Mutating a nanobody against an S4 domain protein

The site posed a mixed chemical problem: an exposed tryptophan and a few other hydrophobic side chains lay among acidic and basic residues, on a surface of strands and loops. A binder had to cover the greasy part without stranding the charges around it. The target was the RNA-binding S4 domain-containing protein of Acidaminococcus fermentans, and the binder was a 118-residue nanobody.

Target sequence: MSIGAAPVSASFAALNDIPPREERVKEIKTTVPSLRLDVVAAAGYGVSRTRMSDEIAADKIKVNWQGAKNSSQPIKAGDIISMRGRGRVEVCEIIGQTKKGRISILLKRFI

Starting nanobody: EVQLVESGGGLVQAGGSLRLSCAASGSYSTRFMSRWYRQAPGKQRELVASIFSNGRTDYVDSVKGRFTISRDNAENTLYLQMNSLKPEDTAVYYCWDVDKRRSGREYWGQGTQVTVSS

The predicted pose of the binder on its target:
Amino acid sequence: MSIGAAPVSASFAALNDIPPREERVKEIKTTVPSLRLDVVAAAGYGVSRTRMSDEIAADKIKVNWQGAKNSSQPIKAGDIISMRGRGRVEVCEIIGQTKKGRISILLKRFI
Amino acid sequence: EVQLVESGGGLVQAGGSLRLSCAASGSYSTRFMSRWYRQAPGKQRELVASIFSNGRTDYVDSVKGRFTISRDNAENTLYLQMNSLKPEDTAVYYCWDVDKRRSGREYWGQGTQVTVSS
């Protein structure tokens, strides 16, 4: 790290002034077998549950800006999940249960 | 740019109350959540309370029933009402906010000291 890092920071601040892109949101209505982090995040990111478990173990997943505790961490409406390099998933609503015991949820994927 | 400024800290006797305020100088267009954290001398900063965009609140167990987080969107101000204060609540209290814009940029206040004497 060089002594001149501060000028580089000012350069990055200028790039960070790009207007927000709130319209880049994808709604996902789906069912999941449980409200575990690995299950809900896998559904939100469109990846396998096994891959999601690996990302959690590698500390690449945060829930509400805190490192994920484990794959079985319970998820509630309002929670925000993030994966490094893949954006955020908001858990908008826990809609209800199906007759087979799956849980209907509404997610928003921020790209 | 958003700036967060805490106020309302001070010295209070055990059993007393304080209300912390966190004024934001900018306007948030969308928010994910707001929080209060605290840091006692020689300890790691810890989460105290959260308020989510849907109005849900969460608290660390040690403050449940005693502290209340709230937000006044018209005044752009976050509050922490602290009742039944204990010496263990002595810490610097920080407000924290995160904006949906700019990939969820985090903003921190400078902190306000709360000291609870026995």

Every structure here was modelled, and every binding outcome is a prediction from those models, not a measurement. Each mutant was made from the best design so far, the working design, and compared with it. Mutations are always in the nanobody, and numbering is sequential along each chain, with no antibody scheme.

1. Lys100Arg changed a CDR3 lysine that formed a salt bridge with target Glu90. The predicted effect on affinity was a steep decline. The mutant could not be placed reliably, so its contacts were unknown. The charge was conserved, which suggested that the longer, flat-ended arginine fitted poorly in this particular setting.

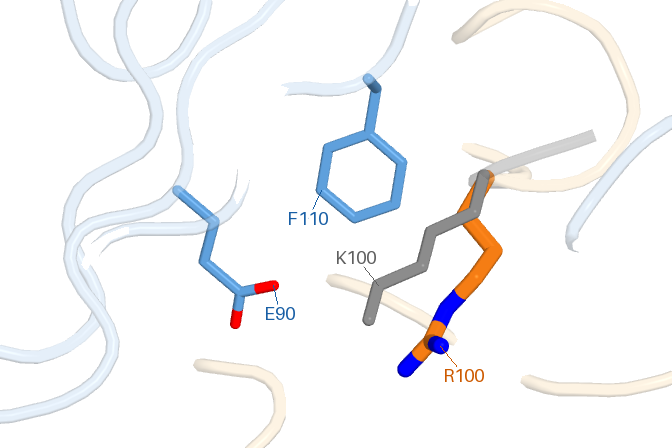
Lys100Arg beside target Glu90 and Phe110, with the old side chain gray, the new one orange and target residues blue. Here and below, any dashes link polar atoms that lie close in one sampled model; only those that persist from model to model count as bonds in the text.

2. Arg56Phe replaced a CDR2 arginine that lay against target Lys76, hydrogen-bonded to the Ala77 backbone and paired with Asp79. Incorporating it was predicted to reduce affinity greatly, and no convincing complex emerged. A phenyl ring offers neither charge nor hydrogen-bond donors, so the loss of both polar links was the likely cause.

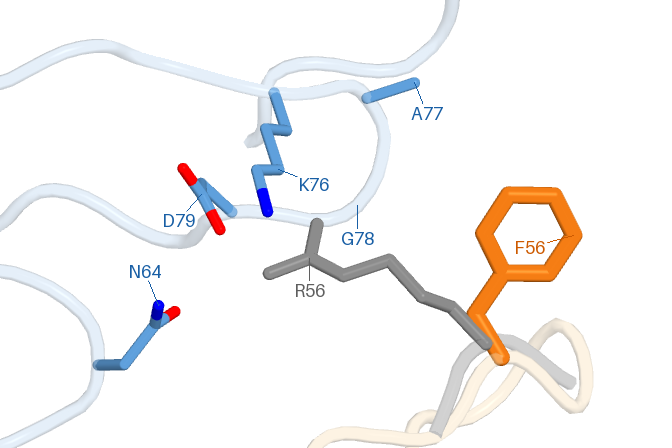
Arg56Phe near target Lys76, Ala77 and Asp79.

3. Phe52Tyr, Arg56Thr, Arg101Lys and Ser103Ala came together. Phe52 had rested on target Asn64 and Gly78, Arg56 on the Lys76 to Asp79 stretch, and Arg101 on Pro20, while the Ser103 backbone bonded to Arg88. According to the model, the set likely weakened binding severely, leaving the orientation uncertain. Threonine could not replace the salt bridge to Asp79, though no one mutation could be blamed.

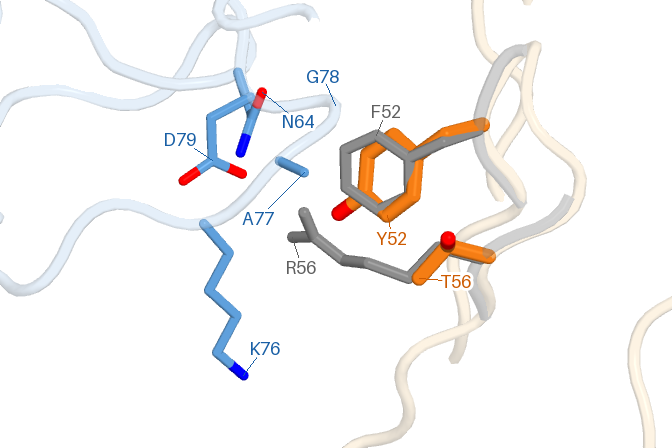
Phe52Tyr and Arg56Thr near target Asn64, Gly78 and Asp79.

4. Phe32Leu shrank a CDR1 residue that packed against target Trp65, Ile80, Arg88 and Phe110. Compared with the working design, it was predicted to leave affinity about the same, and it was not kept. Leucine held Trp65 and Ile80 but lost the other two. Hydrophobic cover of that pair was apparently enough to match phenylalanine.

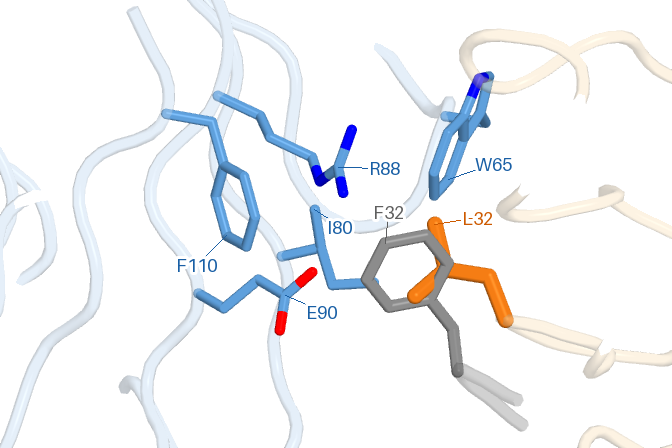
Phe32Leu among target Trp65, Ile80, Arg88 and Phe110.

5. Phe32Trp, Arg35Asn, Phe52Leu and Lys100Asn altered the ring on that hydrophobic patch, a hydrogen bond to the target Asn64 backbone, the packing on Asn64 and Gly78, and the salt bridge to Glu90. The mutant's predicted binding was much diminished, with no dependable geometry. Trading two long cations for short amides may have cost their polar contacts, but the four effects were inseparable.

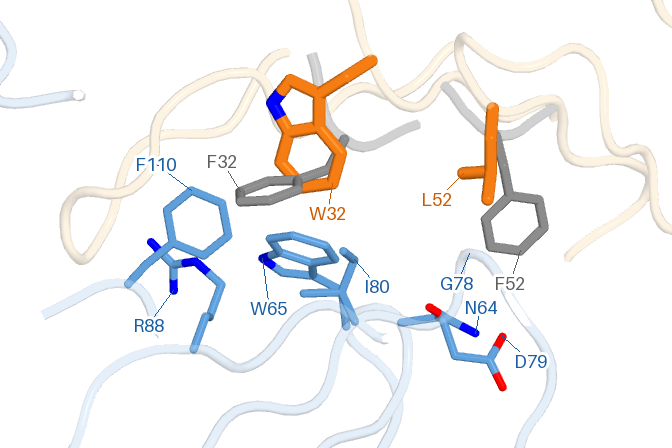
Phe32Trp and Phe52Leu near target Asn64, Trp65, Gly78 and Ile80.

6. Phe32Asp put a carboxylate where the ring had met target Trp65, Ile80, Arg88 and Phe110. The predicted call was far weaker binding. The nanobody shifted, Asp32 only grazed Arg88, and binder Phe52 lost its packing on target Gly78. A short, charged side chain probably could not cover this greasy patch, even with an arginine nearby.

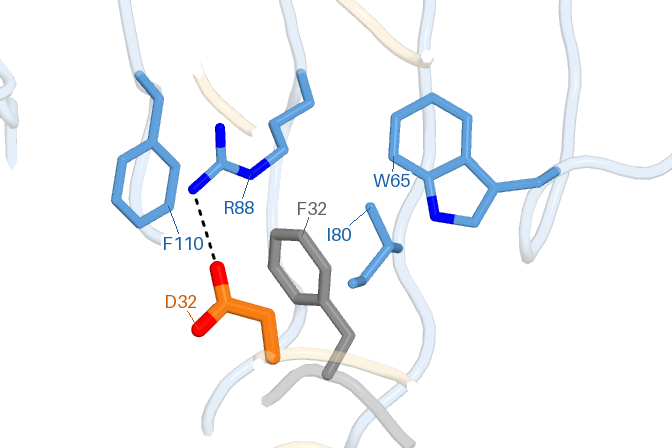
Phe32Asp with target Trp65, Ile80, Arg88 and Phe110.

7. Asn54Gly, Val98Thr, Lys100Arg and Gly104Asp were combined. Asn54 had brushed target Ala77 and Gly78, Val98 packed on Trp65, Lys100 paired with Glu90, and Gly104 skimmed Trp65 and Arg88. Computed affinity fell far below the working design's, and the model settled on no arrangement. Lys100Arg had done as much alone, so little could be learned about the others.

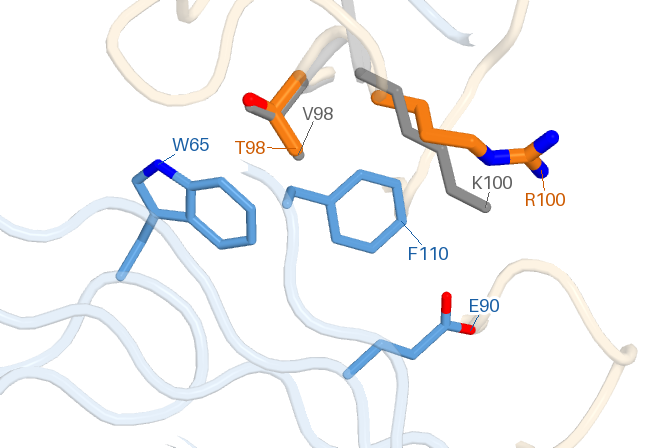
Lys100Arg and Val98Thr near target Trp65, Glu90 and Phe110.

8. Thr30Ile changed a CDR1 residue with no persistent contact to the target. Introducing it was predicted to reduce affinity. Isoleucine made no lasting contact either, so the interface did not explain the loss; an effect on the shape of the loop was only a guess.

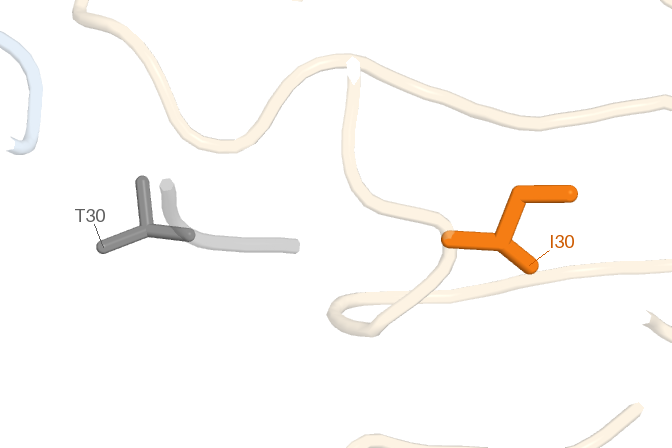
Thr30Ile, with no target residue close enough to be drawn.

9. Val98Lys replaced a small CDR3 side chain that sat against target Trp65. The model indicated that it likely diminished binding sharply, and gave no trustworthy pose. Lysine can interact well with an indole face, but here its length and charge probably suited a snug, nonpolar spot poorly.

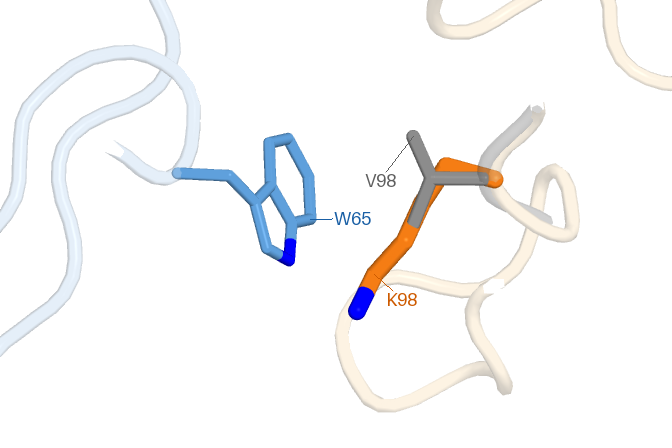
Val98Lys beside target Trp65.

10. Thr30His, Met33His, Arg35Thr and Val98Leu came next. Thr30 had no regular partner, Met33 lay on target Asn64 and Trp65, Arg35 bonded to the Asn64 backbone, and Val98 touched Trp65. Against the working design, the set was predicted to lower affinity drastically, and the binding mode was unresolved. Three mutations bore on the same two target residues and may jointly have spoiled the fit.

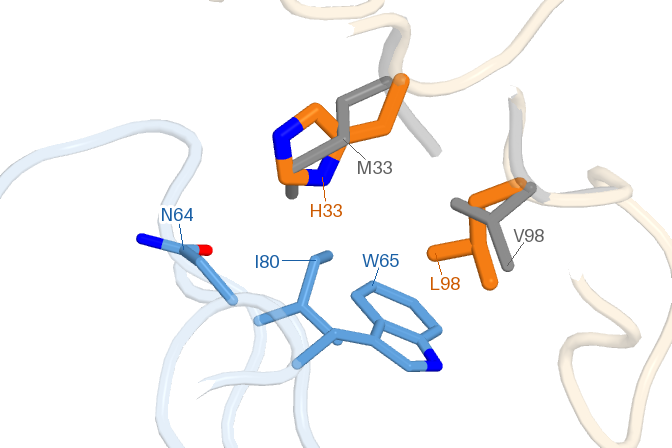
Met33His and Val98Leu near target Asn64, Trp65 and Ile80.

11. Phe52Gly, Ser53Pro, Val98Pro and Arg101Leu replaced residues that had respectively packed on target Asn64 and Gly78, grazed Glu90, packed on Trp65 and rested on Pro20. This mutant's computed binding was far poorer, without a credible docking. Deleting a ring and adding two prolines could have disturbed both packing and backbone shape.

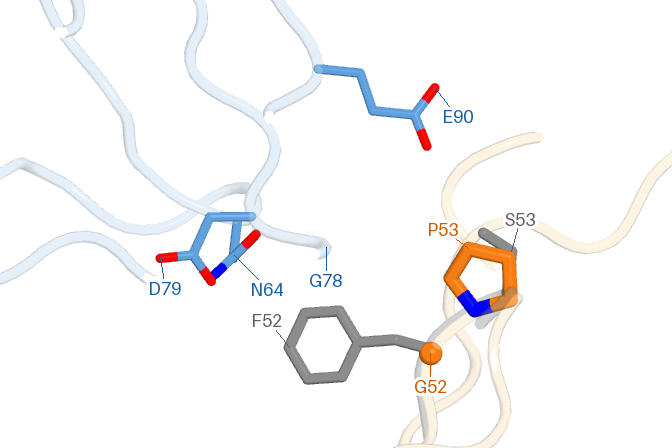
Phe52Gly and Ser53Pro near target Asn64, Gly78 and Glu90.

12. Phe32Val, Val98Lys, Arg102Tyr and Ser103Glu involved two residues packing on target Trp65, an arginine without a stable partner, and the serine whose backbone bonded to Arg88. The prediction was a heavy loss of binding, with no well-defined complex. Val98Lys had been damaging alone and may have sufficed here.

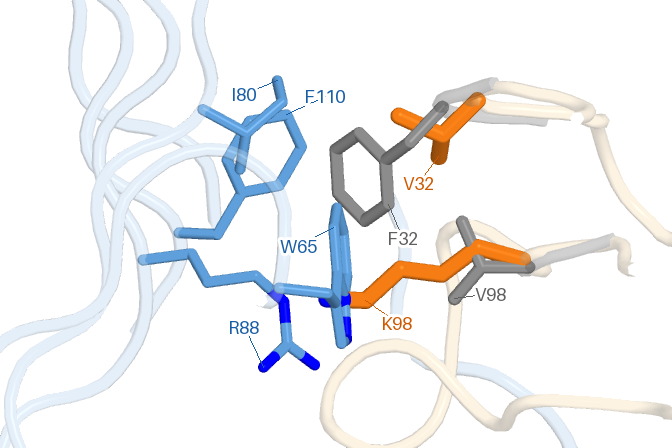
Phe32Val and Val98Lys near target Trp65, Ile80 and Phe110.

13. Phe32Leu, Ser53Gly, Asp58Pro and Ser103Ala changed the ring on the hydrophobic patch, residues just reaching target Glu90 and Lys76, and the serine bonded to Arg88. Predicted affinity dropped a long way, and the placement was unreliable. Since Phe32Leu alone had been neutral, the other mutations or their combination were implicated, perhaps through proline restricting the backbone.

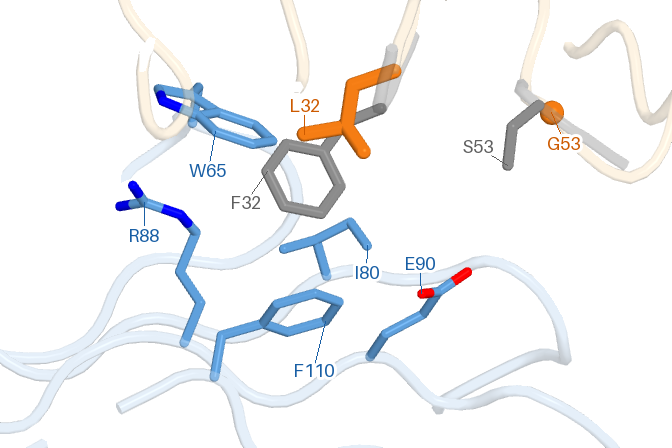
Phe32Leu and Ser53Gly near target Trp65, Ile80 and Glu90.

14. Asp58Ile removed a CDR2 carboxylate that made only glancing contact with target Lys76. Incorporating it was expected to cut affinity severely, and the model found no secure position for the nanobody. So faint a contact hardly explained the size of the loss, although an acid near that lysine may have helped at longer range.

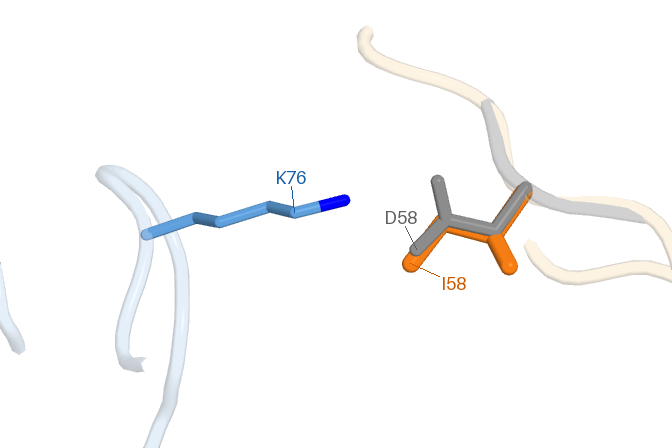
Asp58Ile beside target Lys76.

15. Glu106Pro replaced a CDR3 glutamate whose side chain lay against target Trp65. By the model's account it likely impaired binding greatly, and the pose was indeterminate. Proline removes a backbone NH and restricts the chain, so it may have distorted CDR3 as well as losing that packing.

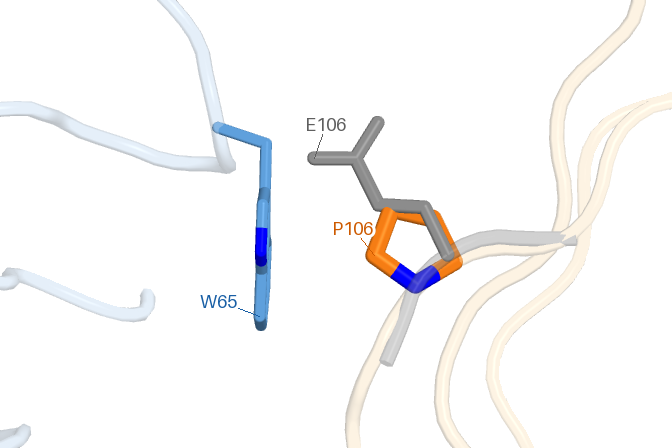
Glu106Pro beside target Trp65.

16. Met33Leu changed the CDR1 methionine that packed against target Asn64 and Trp65. Compared with the working design, it was predicted to enhance affinity, and it became the new working design. Leucine touched the same two residues, so the contacts alone did not explain the gain. A branched, less flexible side chain may simply have fitted there at lower entropic cost.

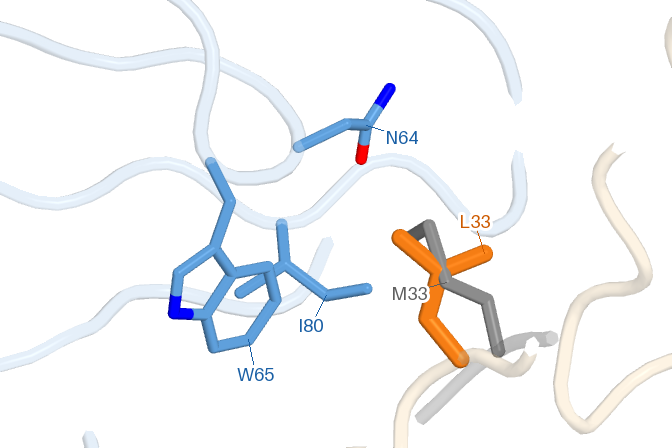
Met33Leu near target Asn64, Trp65 and Ile80.

17. Phe32Trp, now alone and on the Leu33 background, enlarged the ring that met target Trp65, Ile80, Arg88 and Phe110. The mutant's predicted binding improved, and it was carried forward. Tryptophan kept all four partners, and also packed against and hydrogen-bonded to Glu90. The pose shifted, adding hydrogen bonds between the backbones of binder Arg101 and target Arg21, and from the binder Gly104 backbone to target Trp65. An indole probably suited this spot because it covers hydrophobic surface while offering an NH to the acid at its edge. Its poor showing in mutant 5 had evidently depended on the surrounding sequence.

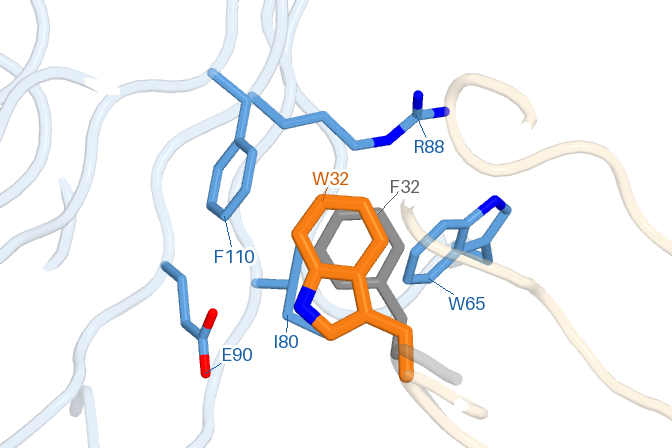
Phe32Trp among target Trp65, Ile80, Arg88, Glu90 and Phe110.

18. Ser53Gly, Thr57Ile, Asp58Glu and Lys100Arg were made together. Ser53 had grazed target Glu90, Thr57 and Asp58 had no consistent partners in this working design, and Lys100 paired with Glu90 and lay on Phe110. The predicted call was stronger binding, and all four were kept. Gly53 and Ile57 made no sustained contact, while Glu58 formed a salt bridge with target Lys76. Arg100 stayed on Phe110 but paired with Glu23 instead of Glu90, at the price of approaching the like-charged Lys108. Binder Trp32 lost its packing on Glu90 but kept the hydrogen bond. The two new salt bridges plausibly helped, though no mutation was isolated. The contrast with mutant 1 suggested that arginine's fit depended on the other changes.

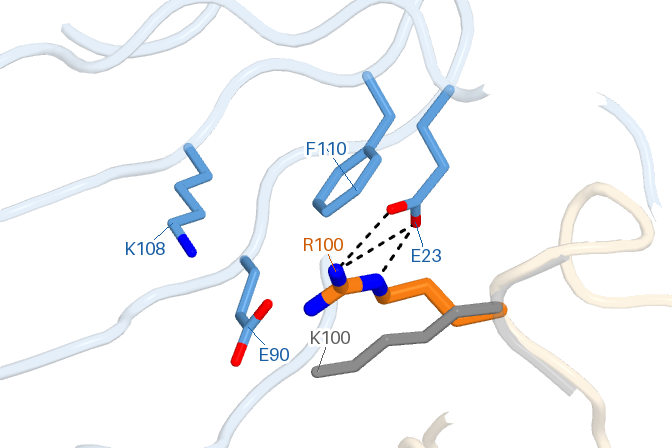
Lys100Arg among target Glu23, Glu90, Lys108 and Phe110.

That last mutant was the best design overall. It carried Phe32Trp, Met33Leu, Ser53Gly, Thr57Ile, Asp58Glu and Lys100Arg, had a confidently modelled interface, and was predicted to bind far better than the starting nanobody.

Final nanobody: EVQLVESGGGLVQAGGSLRLSCAASGSYSTRWLSRWYRQAPGKQRELVASIFGNGRIEYVDSVKGRFTISRDNAENTLYLQMNSLKPEDTAVYYCWDVDRRRSGREYWGQGTQVTVSS

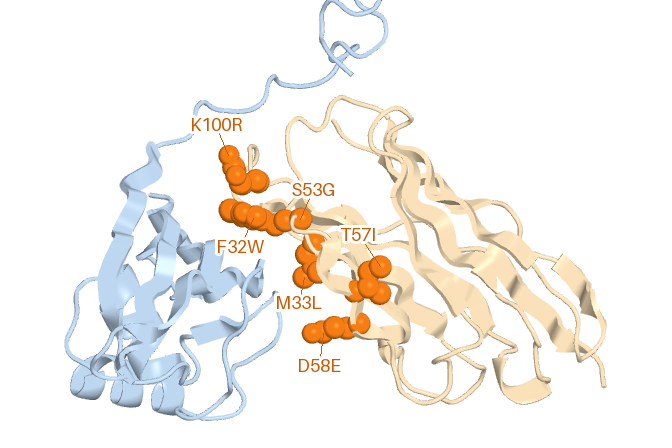
The whole final complex, with the target pale blue, the binder pale orange and side chains that differ from the start as orange spheres.

The predictions favored a binder that surrounded target Trp65, here with Trp32, Leu33, Trp96, Val98 and Glu106. Position 32 needed a hydrophobic side chain, and the best one tried was tryptophan, which also reached target Glu90. Leucine was preferred to methionine at 33, and compact valine to lysine at 98. Binder Arg35 and Phe52 held target Asn64 alongside, although neither was tested alone.

Around that core, the models favored complementary charges: binder Arg56 against target Asp79, an acid at 58 facing Lys76, and a cation at 100, either lysine toward Glu90 or, in the final setting, arginine toward Glu23. Binder residues 101 to 104 added hydrogen bonds to target Ile18, Arg21, Arg88 and Trp65, all involving backbone atoms. The predictions argued against aspartate at 32, lysine at 98, proline at 106, and hydrophobic replacements for the charges at 56 and 58. They also disfavored isoleucine at 30, despite its lack of steady contact, and suggested judging any substitution in the sequence that will carry it.